Design review of an antibody Fv against a Xanthomonadales antitoxin Xre/MbcA/ParS-like toxin-binding domain-containing protein

Target sequence: MTARTLEAWIVSLATLVTEDAREARRWYRSETIAQLDHTTAHELVQTGRGPAVVLFLLDVLRCELPAAAQAGSPQARMIRTA

Starting design: VH: QVQLVQSGAEVKKPGSSVKVSCKASGGSISDAPTSWVRQAPGQGLEWMGWIFLKFGLENYAQKFQGRVIITADESSNTAYMELNSLKSEDTAVYYCAKLDPLALIKSPGDSPDALDIWGQGTMVTVSS VL: DIVLTQTPLSLPVSLGDQASISCRSSQSLLASNGNNFLHWYLQKPGQSPKLLIYKASNRFSGVPDRFSGSGSGTDFTLKISRVEAEDLGVYFCSQSLYDFITTFGAGTKLELK

In silico complex, binder last:
Amino acid sequence: MTARTLEAWIVSLATLVTEDAREARRWYRSETIAQLDHTTAHELVQTGRGPAVVLFLLDVLRCELPAAAQAGSPQARMIRTA
Amino acid sequence: QVQLVQSGAEVKKPGSSVKVSCKASGGSISDAPTSWVRQAPGQGLEWMGWIFLKFGLENYAQKFQGRVIITADESSNTAYMELNSLKSEDTAVYYCAKLDPLALIKSPGDSPDALDIWGQGTMVTVSS
Amino acid sequence: DIVLTQTPLSLPVSLGDQASISCRSSQSLLASNGNNFLHWYLQKPGQSPKLLIYKASNRFSGVPDRFSGSGSGTDFTLKISRVEAEDLGVYFCSQSLYDFITTFGAGTKLELK
Repeated sequence: MTARTLEAWIVSLATLVTEDAREARRWYRSETIAQLDHTTAHELVQTGRGPAVVLFLLDVLRCELPAAAQAGSPQARMIRTA
Repeated sequence: QVQLVQSGAEVKKPGSSVKVSCKASGGSISDAPTSWVRQAPGQGLEWMGWIFLKFGLENYAQKFQGRVIITADESSNTAYMELNSLKSEDTAVYYCAKLDPLALIKSPGDSPDALDIWGQGTMVTVSS
Repeated sequence: DIVLTQTPLSLPVSLGDQASISCRSSQSLLASNGNNFLHWYLQKPGQSPKLLIYKASNRFSGVPDRFSGSGSGTDFTLKISRVEAEDLGVYFCSQSLYDFITTFGAGTKLELK
């Protein structure tokens, strides 16, 4: 899988959390993930660790997101570790 | 509907290796984790690990770390489990099973988030 | 490591009896969204395991309503209101809370007296 294709998947998964694709893209580039060495999703993809971001987001979707997510969900802060 | 068909029974000597195949139909092997679970005769179920081919992810139970290699091939739509340095204690039925995490994304309330599709099992007998 | 402890390990019954099987987890299986990642399987002799109950209390497709699951956190119960011959076999609880890592209880054999 290419880095470009993996980015698209990560942004799509993050968008399910944020319910706002622009916030998901900002999170992807700007917000650090404490569980993943305080590194942004973008940096993790560029250094070959993009799959770890996918697993992180899948766990967020299963464990933290309610079935009826709110429109205008909290920004990318909600995606970083608790 | 996804179906999983496994390779046939095998008889192996201690110290050798076995590679069991699990072919998917009705869906792509790469679109969900494929897990391997074994069961020794008269015993319970023991999870060995999984592969999520689409994302290049894999995870192994601590007990099998270093002895098990789980792979998958998208072109043949087949997952594999290879167990090395076989011992008599490895005599078991080996199952592949699938979990569909992407169903969680599309219909979160309807996803079982559990192993809901199982292969028929492959008996591996390790004897001298 | 999350350990699941099933009791009893063997449950002799007569057809028509109510049956109850317990599964206790070493850690809470309750996620922050309210889901419990505890599942129940039935394995009949010579067959692969089949999913019965997922996320503690949800019956999987095609499972008769005489099966019910309950519990939360660390303590879970599977009940069969009236045991039929097709219900005989080994019942396993299973958890899948983090990273799709799966563990199983040791099993409870439901068998005729």

Numbering is sequential along each chain; binder residues are marked VH or VL, and unmarked residues are the target's. All structures and outcomes here were computed, with the binding interface assessed in predicted complexes, and none was measured.

The starting design lay along the target helix running from Pro51 to Glu64. CDR-H2 covered its hydrophobic beginning and nearby Met1 and Trp9, CDR-H3 and CDR-L3 converged on Arg62, and CDR-L1 hydrogen-bonded to the backbone at its end. Each variant was compared with its parent, the best design up to then.

1. VH Asp113Tyr + VL Asp99His replaced a salt bridge to Arg62 and a residue that touched Leu55 and bonded through its backbone to Asp59. The variant was predicted to bind far worse. No reliable pose emerged, leaving the cause unclear.

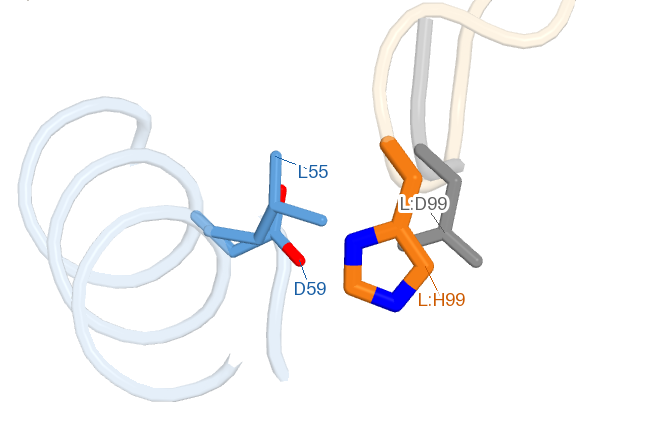
VL Asp99His beside Leu55 and Asp59, with the old side chain gray, the new one orange and target residues blue. Dashes in these pictures mark polar contacts in a single prediction; a bond that most other predictions lack is treated as absent in the text.

2. VH Lys54Leu + VL Ser32Arg changed a lysine resting on Trp9 and a serine hydrogen-bonded to the Cys63 backbone. Computed binding went up, and this became the parent. VH Leu54 reached Met1 as well as Trp9, plausibly suiting that nonpolar patch. VL Arg32 traded the Cys63 bonds for a salt bridge with Glu64, though close to positively charged Arg80. Either edit could have helped.

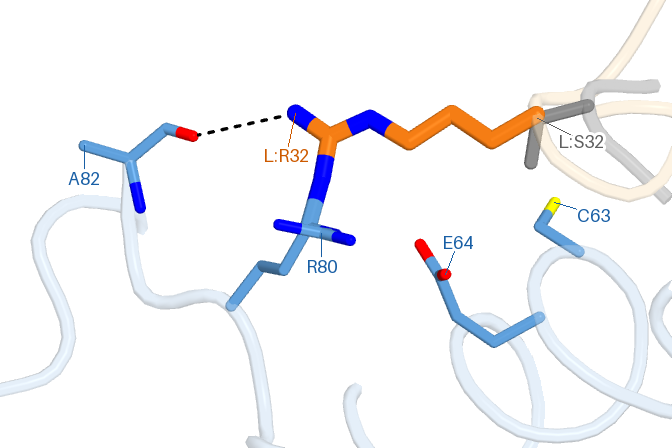
VL Ser32Arg with Cys63, Glu64, Arg80 and Ala82.

3. VH Pro101Asp + VL Phe100Asn altered a proline without steady contact and a ring lying against Leu55, Leu58 and Arg62. The predicted effect was strongly negative. VH Asp101 found no partner and VL Asn100 only grazed Arg62. Uncovering the leucines probably hurt, as might losing the proline's rigidity.

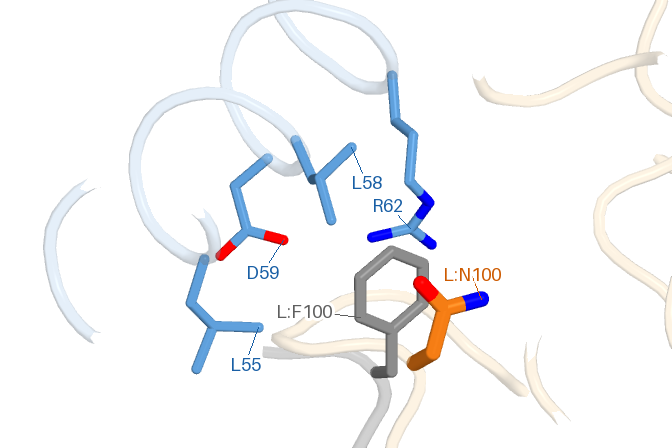
VL Phe100Asn with Leu55, Leu58, Asp59 and Arg62.

4. VH Phe52Trp + VH Leu104Ile + VL Asn33Trp changed contacts with Leu58, Arg62 and the backbone at the helix end, respectively. Computed binding was essentially unchanged, so the parent stayed. The pose shifted: VH Trp52 kept Leu58, VH Ile104 met Leu16 and Leu61, and VL Trp33 lay against Leu61. New nonpolar packing may have offset the asparagine's lost hydrogen bonds.

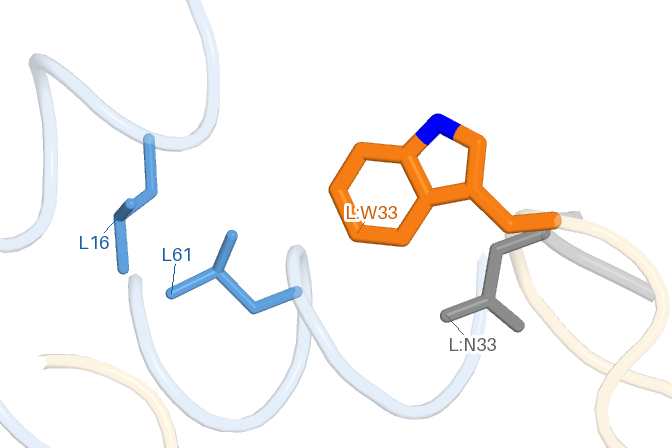
VL Asn33Trp with Leu16 and Leu61, the old binder laid onto the new pose.

5. VH Leu104Ile + VL Arg32Ser + VL Tyr98Gln replaced a leucine against Arg62, the arginine paired with Glu64, and a tyrosine brushing Asp59 and Arg62. This was a better predicted binder and became the parent. VH Ile104 settled against Leu61, a natural hydrophobic partner, VL Ser32 regained its Cys63 bonds, and VL Gln98 stayed peripheral. The Glu64 salt bridge was apparently dispensable.

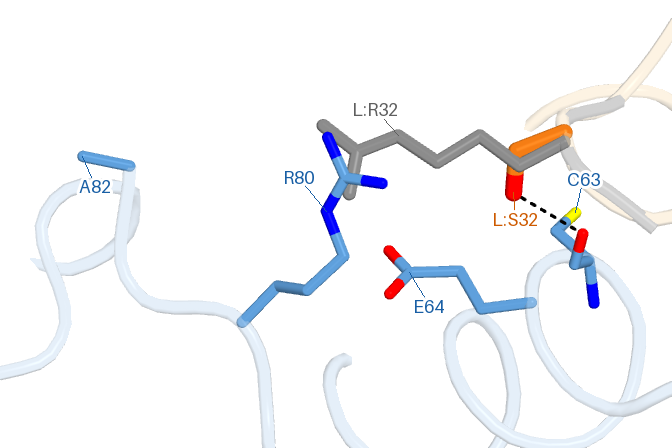
VL Arg32Ser with Cys63, Glu64, Arg80 and Ala82.

6. VH Leu54Ala + VL Phe100Tyr shortened the side chain on Met1 and Trp9 and added a hydroxyl to the ring on Leu55, Leu58 and Arg62. Computed binding went down sharply. VL Tyr100 kept those contacts and hydrogen-bonded to Arg62, but VH Ala54 lost Trp9 and hardly reached Met1. That lost packing was the visible cost, though the tyrosine may have contributed.

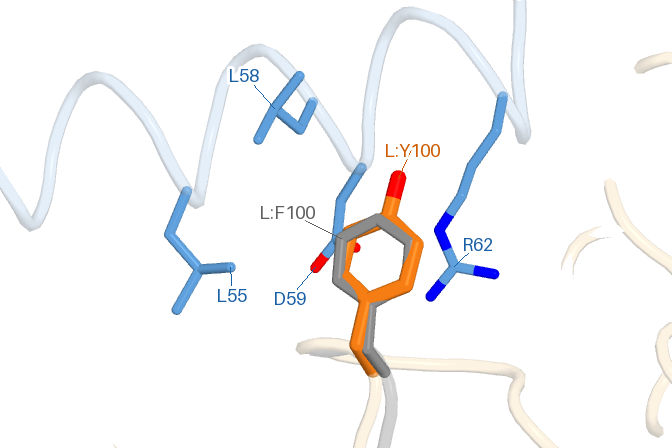
VL Phe100Tyr with Leu55, Leu58, Asp59 and Arg62.

7. VH Leu54Tyr + VH Phe55Tyr + VH Asp113Glu changed both residues covering Met1 and Trp9, the second also touching Val54, and an aspartate against Arg62. The variant was a much poorer predicted binder. VH Tyr55 reached Leu13 and Leu58 but left Met1, while VH Tyr54 and VH Glu113 only skimmed Trp9 and Arg62, respectively. VL Ser32 also lost a bond to Cys63, suggesting that the larger side chains disturbed the fit.

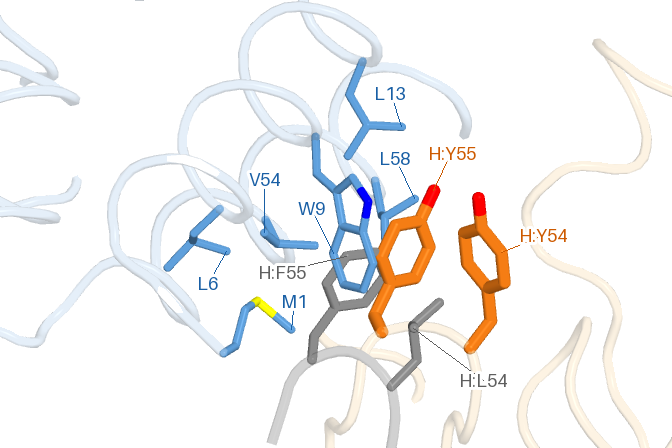
VH Phe55Tyr and VH Leu54Tyr with Met1, Leu6, Trp9, Leu13, Val54 and Leu58.

8. VH Trp50Val + VH Gly109Trp + VL Asn33Tyr replaced a ring on Leu55, a glycine just reaching Ala67, and the asparagine bonded to the backbone of Arg62, Cys63 and Leu65. The predicted effect was heavily negative. Without a dependable pose, no single edit could be blamed.

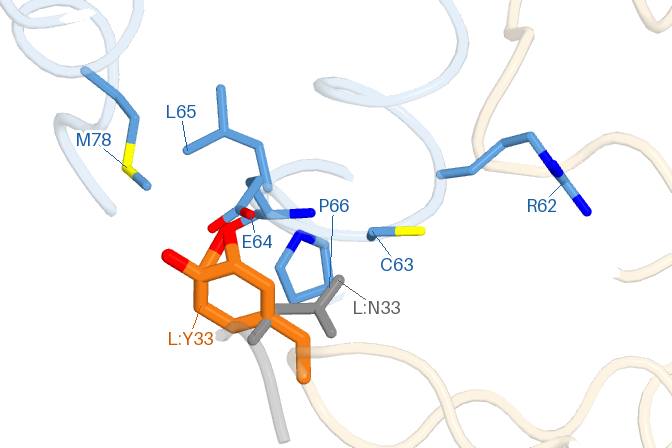
VL Asn33Tyr with Arg62, Cys63, Glu64, Leu65, Pro66 and Met78.

9. VH Leu57Tyr + VH Gly109Lys + VL Phe37Lys changed a contact with Pro51, the same glycine, and a ring against Arg62 and Cys63. The variant was predicted to bind much worse. VH Tyr57 added Ala52 and Leu55, VH Lys109 made no lasting contact, and VL Lys37 exchanged packing for a hydrogen bond to the Arg62 backbone. Losing the ring and placing positive charge near an arginine may have outweighed the gains.

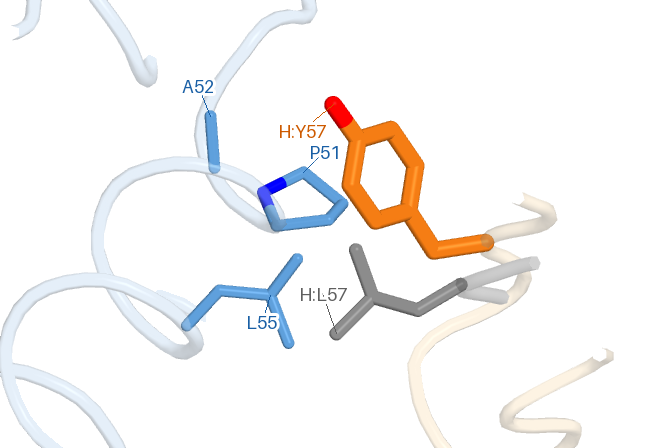
VH Leu57Tyr with Pro51, Ala52 and Leu55.

10. VH Pro33Ile + VL Ser96Asn changed a CDR-H1 residue with no steady target contact and a CDR-L3 residue whose backbone bonded to Arg62. The variant was predicted to bind better and became the parent. VH Ile33 still made no steady contact and VL Asn96 kept the same bond, so the contacts did not explain the gain.

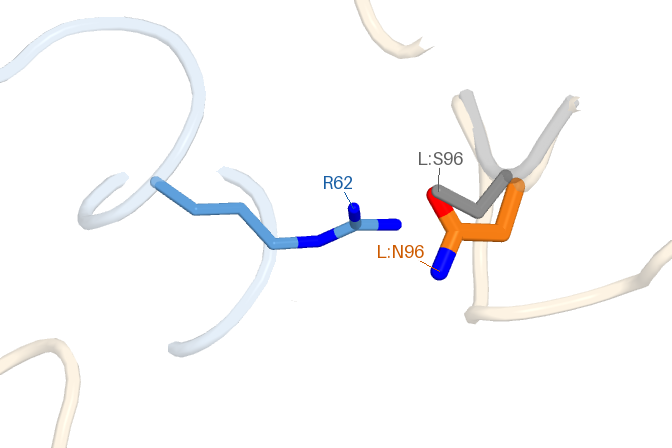
VL Ser96Asn with Arg62.

11. VH Leu54Phe + VH Phe55Val moved the ring between neighbors on Met1 and Trp9; VH Phe55 had also touched Leu6 and Val54. Computed binding went down. VH Phe54 held the leucine's contacts, but VH Val55 reached only Pro51 and Val54, probably too short to cover the patch.

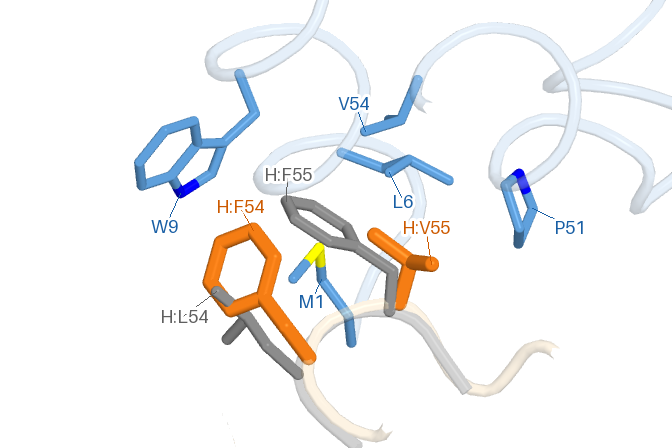
VH Phe55Val and VH Leu54Phe with Met1, Leu6, Trp9, Pro51 and Val54.

12. VH Leu54Pro + VL Phe100Tyr again changed the contacts with Met1 and Trp9 and with Leu55, Leu58 and Arg62. This was a poorer predicted binder. VH Pro54 scarcely touched Met1, and VL Tyr100 bonded to Arg62 but left both leucines. The polar gain seemingly could not repay the lost packing.

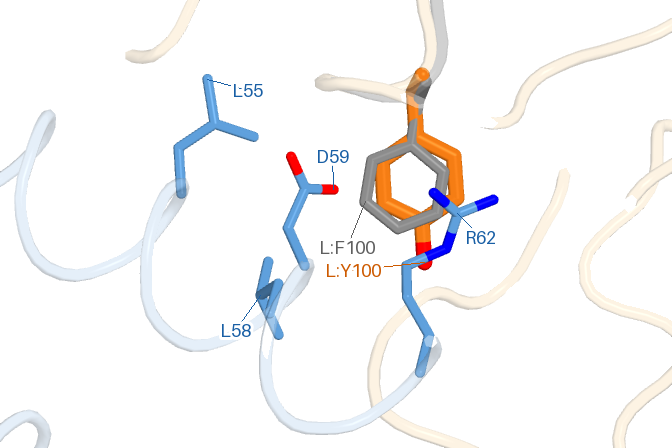
VL Phe100Tyr with Leu55, Leu58, Asp59 and Arg62.

13. VH Phe55Trp + VL Asp99Gln enlarged the ring on Met1, Leu6, Trp9 and Val54 and removed a negative charge near Asp59. The predicted effect was negative. Both new residues kept the old packing, but VH Leu54 lost Met1 and Trp9, and VL Phe100 lost Leu58. The tryptophan may have crowded its neighbor.

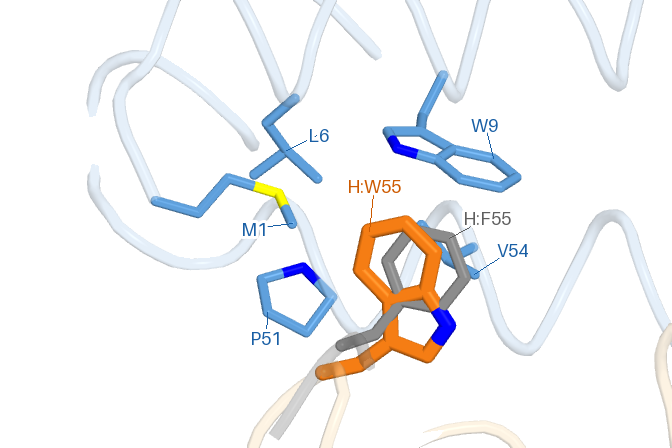
VH Phe55Trp with Met1, Leu6, Trp9, Pro51 and Val54.

14. VL Ser32Arg + VL Gln98Tyr revisited the serine bonded to Cys63 and the glutamine brushing Asp59 and Arg62. Computed binding held about level, and the parent stayed. VL Arg32 kept a backbone bond to Cys63 and touched Glu64 without a salt bridge; VL Tyr98 remained marginal. This indirectly suggested that VH Leu54 and VH Ile104 drove the gains in variants 2 and 5.

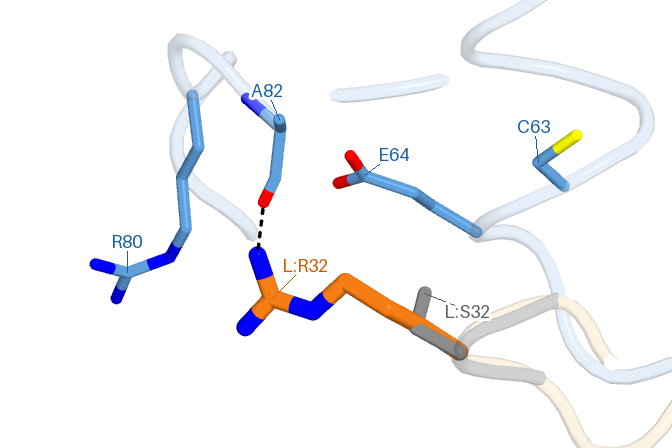
VL Ser32Arg with Cys63, Glu64, Arg80 and Ala82.

15. VH Leu54Met + VL Phe100Gly swapped the leucine on Met1 and Trp9 and removed the ring on Leu55, Leu58 and Arg62. The variant was predicted to bind worse. VH Met54 kept only Trp9 and VL Gly100 had no steady contact, presumably leaving both hydrophobic patches less covered.

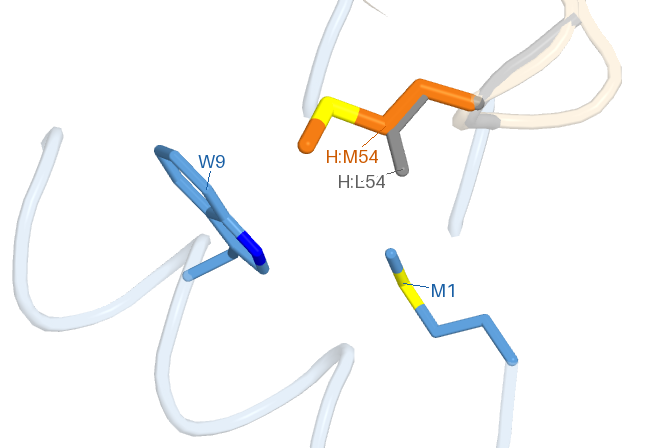
VH Leu54Met with Met1 and Trp9.

16. VH Leu54Ile + VL Asp99Arg changed the branching against Met1 and Trp9 and reversed the charge beside Asp59. Computed binding fell. VH Ile54 kept its contacts and VL Arg99 formed a salt bridge with Asp59, but VH Trp50 lost Leu55 and VL Phe100 lost both leucines. The charge pair perhaps came at the expense of aromatic packing.

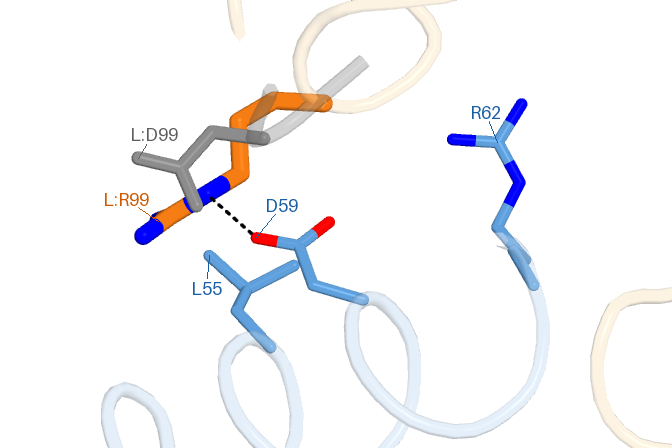
VL Asp99Arg with Leu55, Asp59 and Arg62.

The best design was variant 10, a far better predicted binder than the start, with a confidently modelled interface. It carried VH Pro33Ile + VH Lys54Leu + VH Leu104Ile + VL Ser96Asn + VL Tyr98Gln.

Final design: VH: QVQLVQSGAEVKKPGSSVKVSCKASGGSISDAITSWVRQAPGQGLEWMGWIFLLFGLENYAQKFQGRVIITADESSNTAYMELNSLKSEDTAVYYCAKLDPLAIIKSPGDSPDALDIWGQGTMVTVSS VL: DIVLTQTPLSLPVSLGDQASISCRSSQSLLASNGNNFLHWYLQKPGQSPKLLIYKASNRFSGVPDRFSGSGSGTDFTLKISRVEAEDLGVYFCSQNLQDFITTFGAGTKLELK

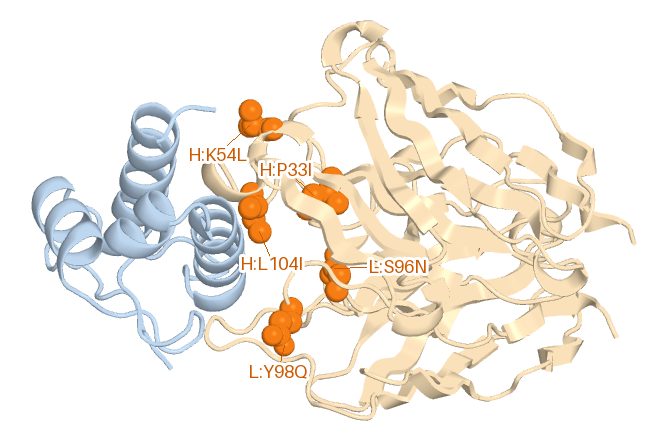
The whole final complex, target pale blue and binder pale orange, with side chains that differ from the start as orange spheres.

The predictions favored hydrophobic cover on two patches: VH Leu54 and VH Phe55 over the Met1, Leu6, Trp9 and Val54 surface, and VH Trp50 and VL Phe100 over Leu55, with the latter also on Leu58. At Arg62 they favored packing by VL Phe37, VL Phe100 and VH Asp113, plus backbone bonds from VL Asn96 and VL Leu97. Small polar VL Ser32 and VL Asn33 suited the backbone at the helix end, although arginine and tryptophan, respectively, appeared in neutral variants. VH Ile104 seemed useful despite having no steady contact in the final model.

Because edits came in groups, these preferences remain inferences. The predictions argued against shrinking or adding polarity to the hydrophobic anchors, enlarging VH Phe55, placing lysine beside Arg62, and giving up packing for a salt bridge or an extra hydrogen bond.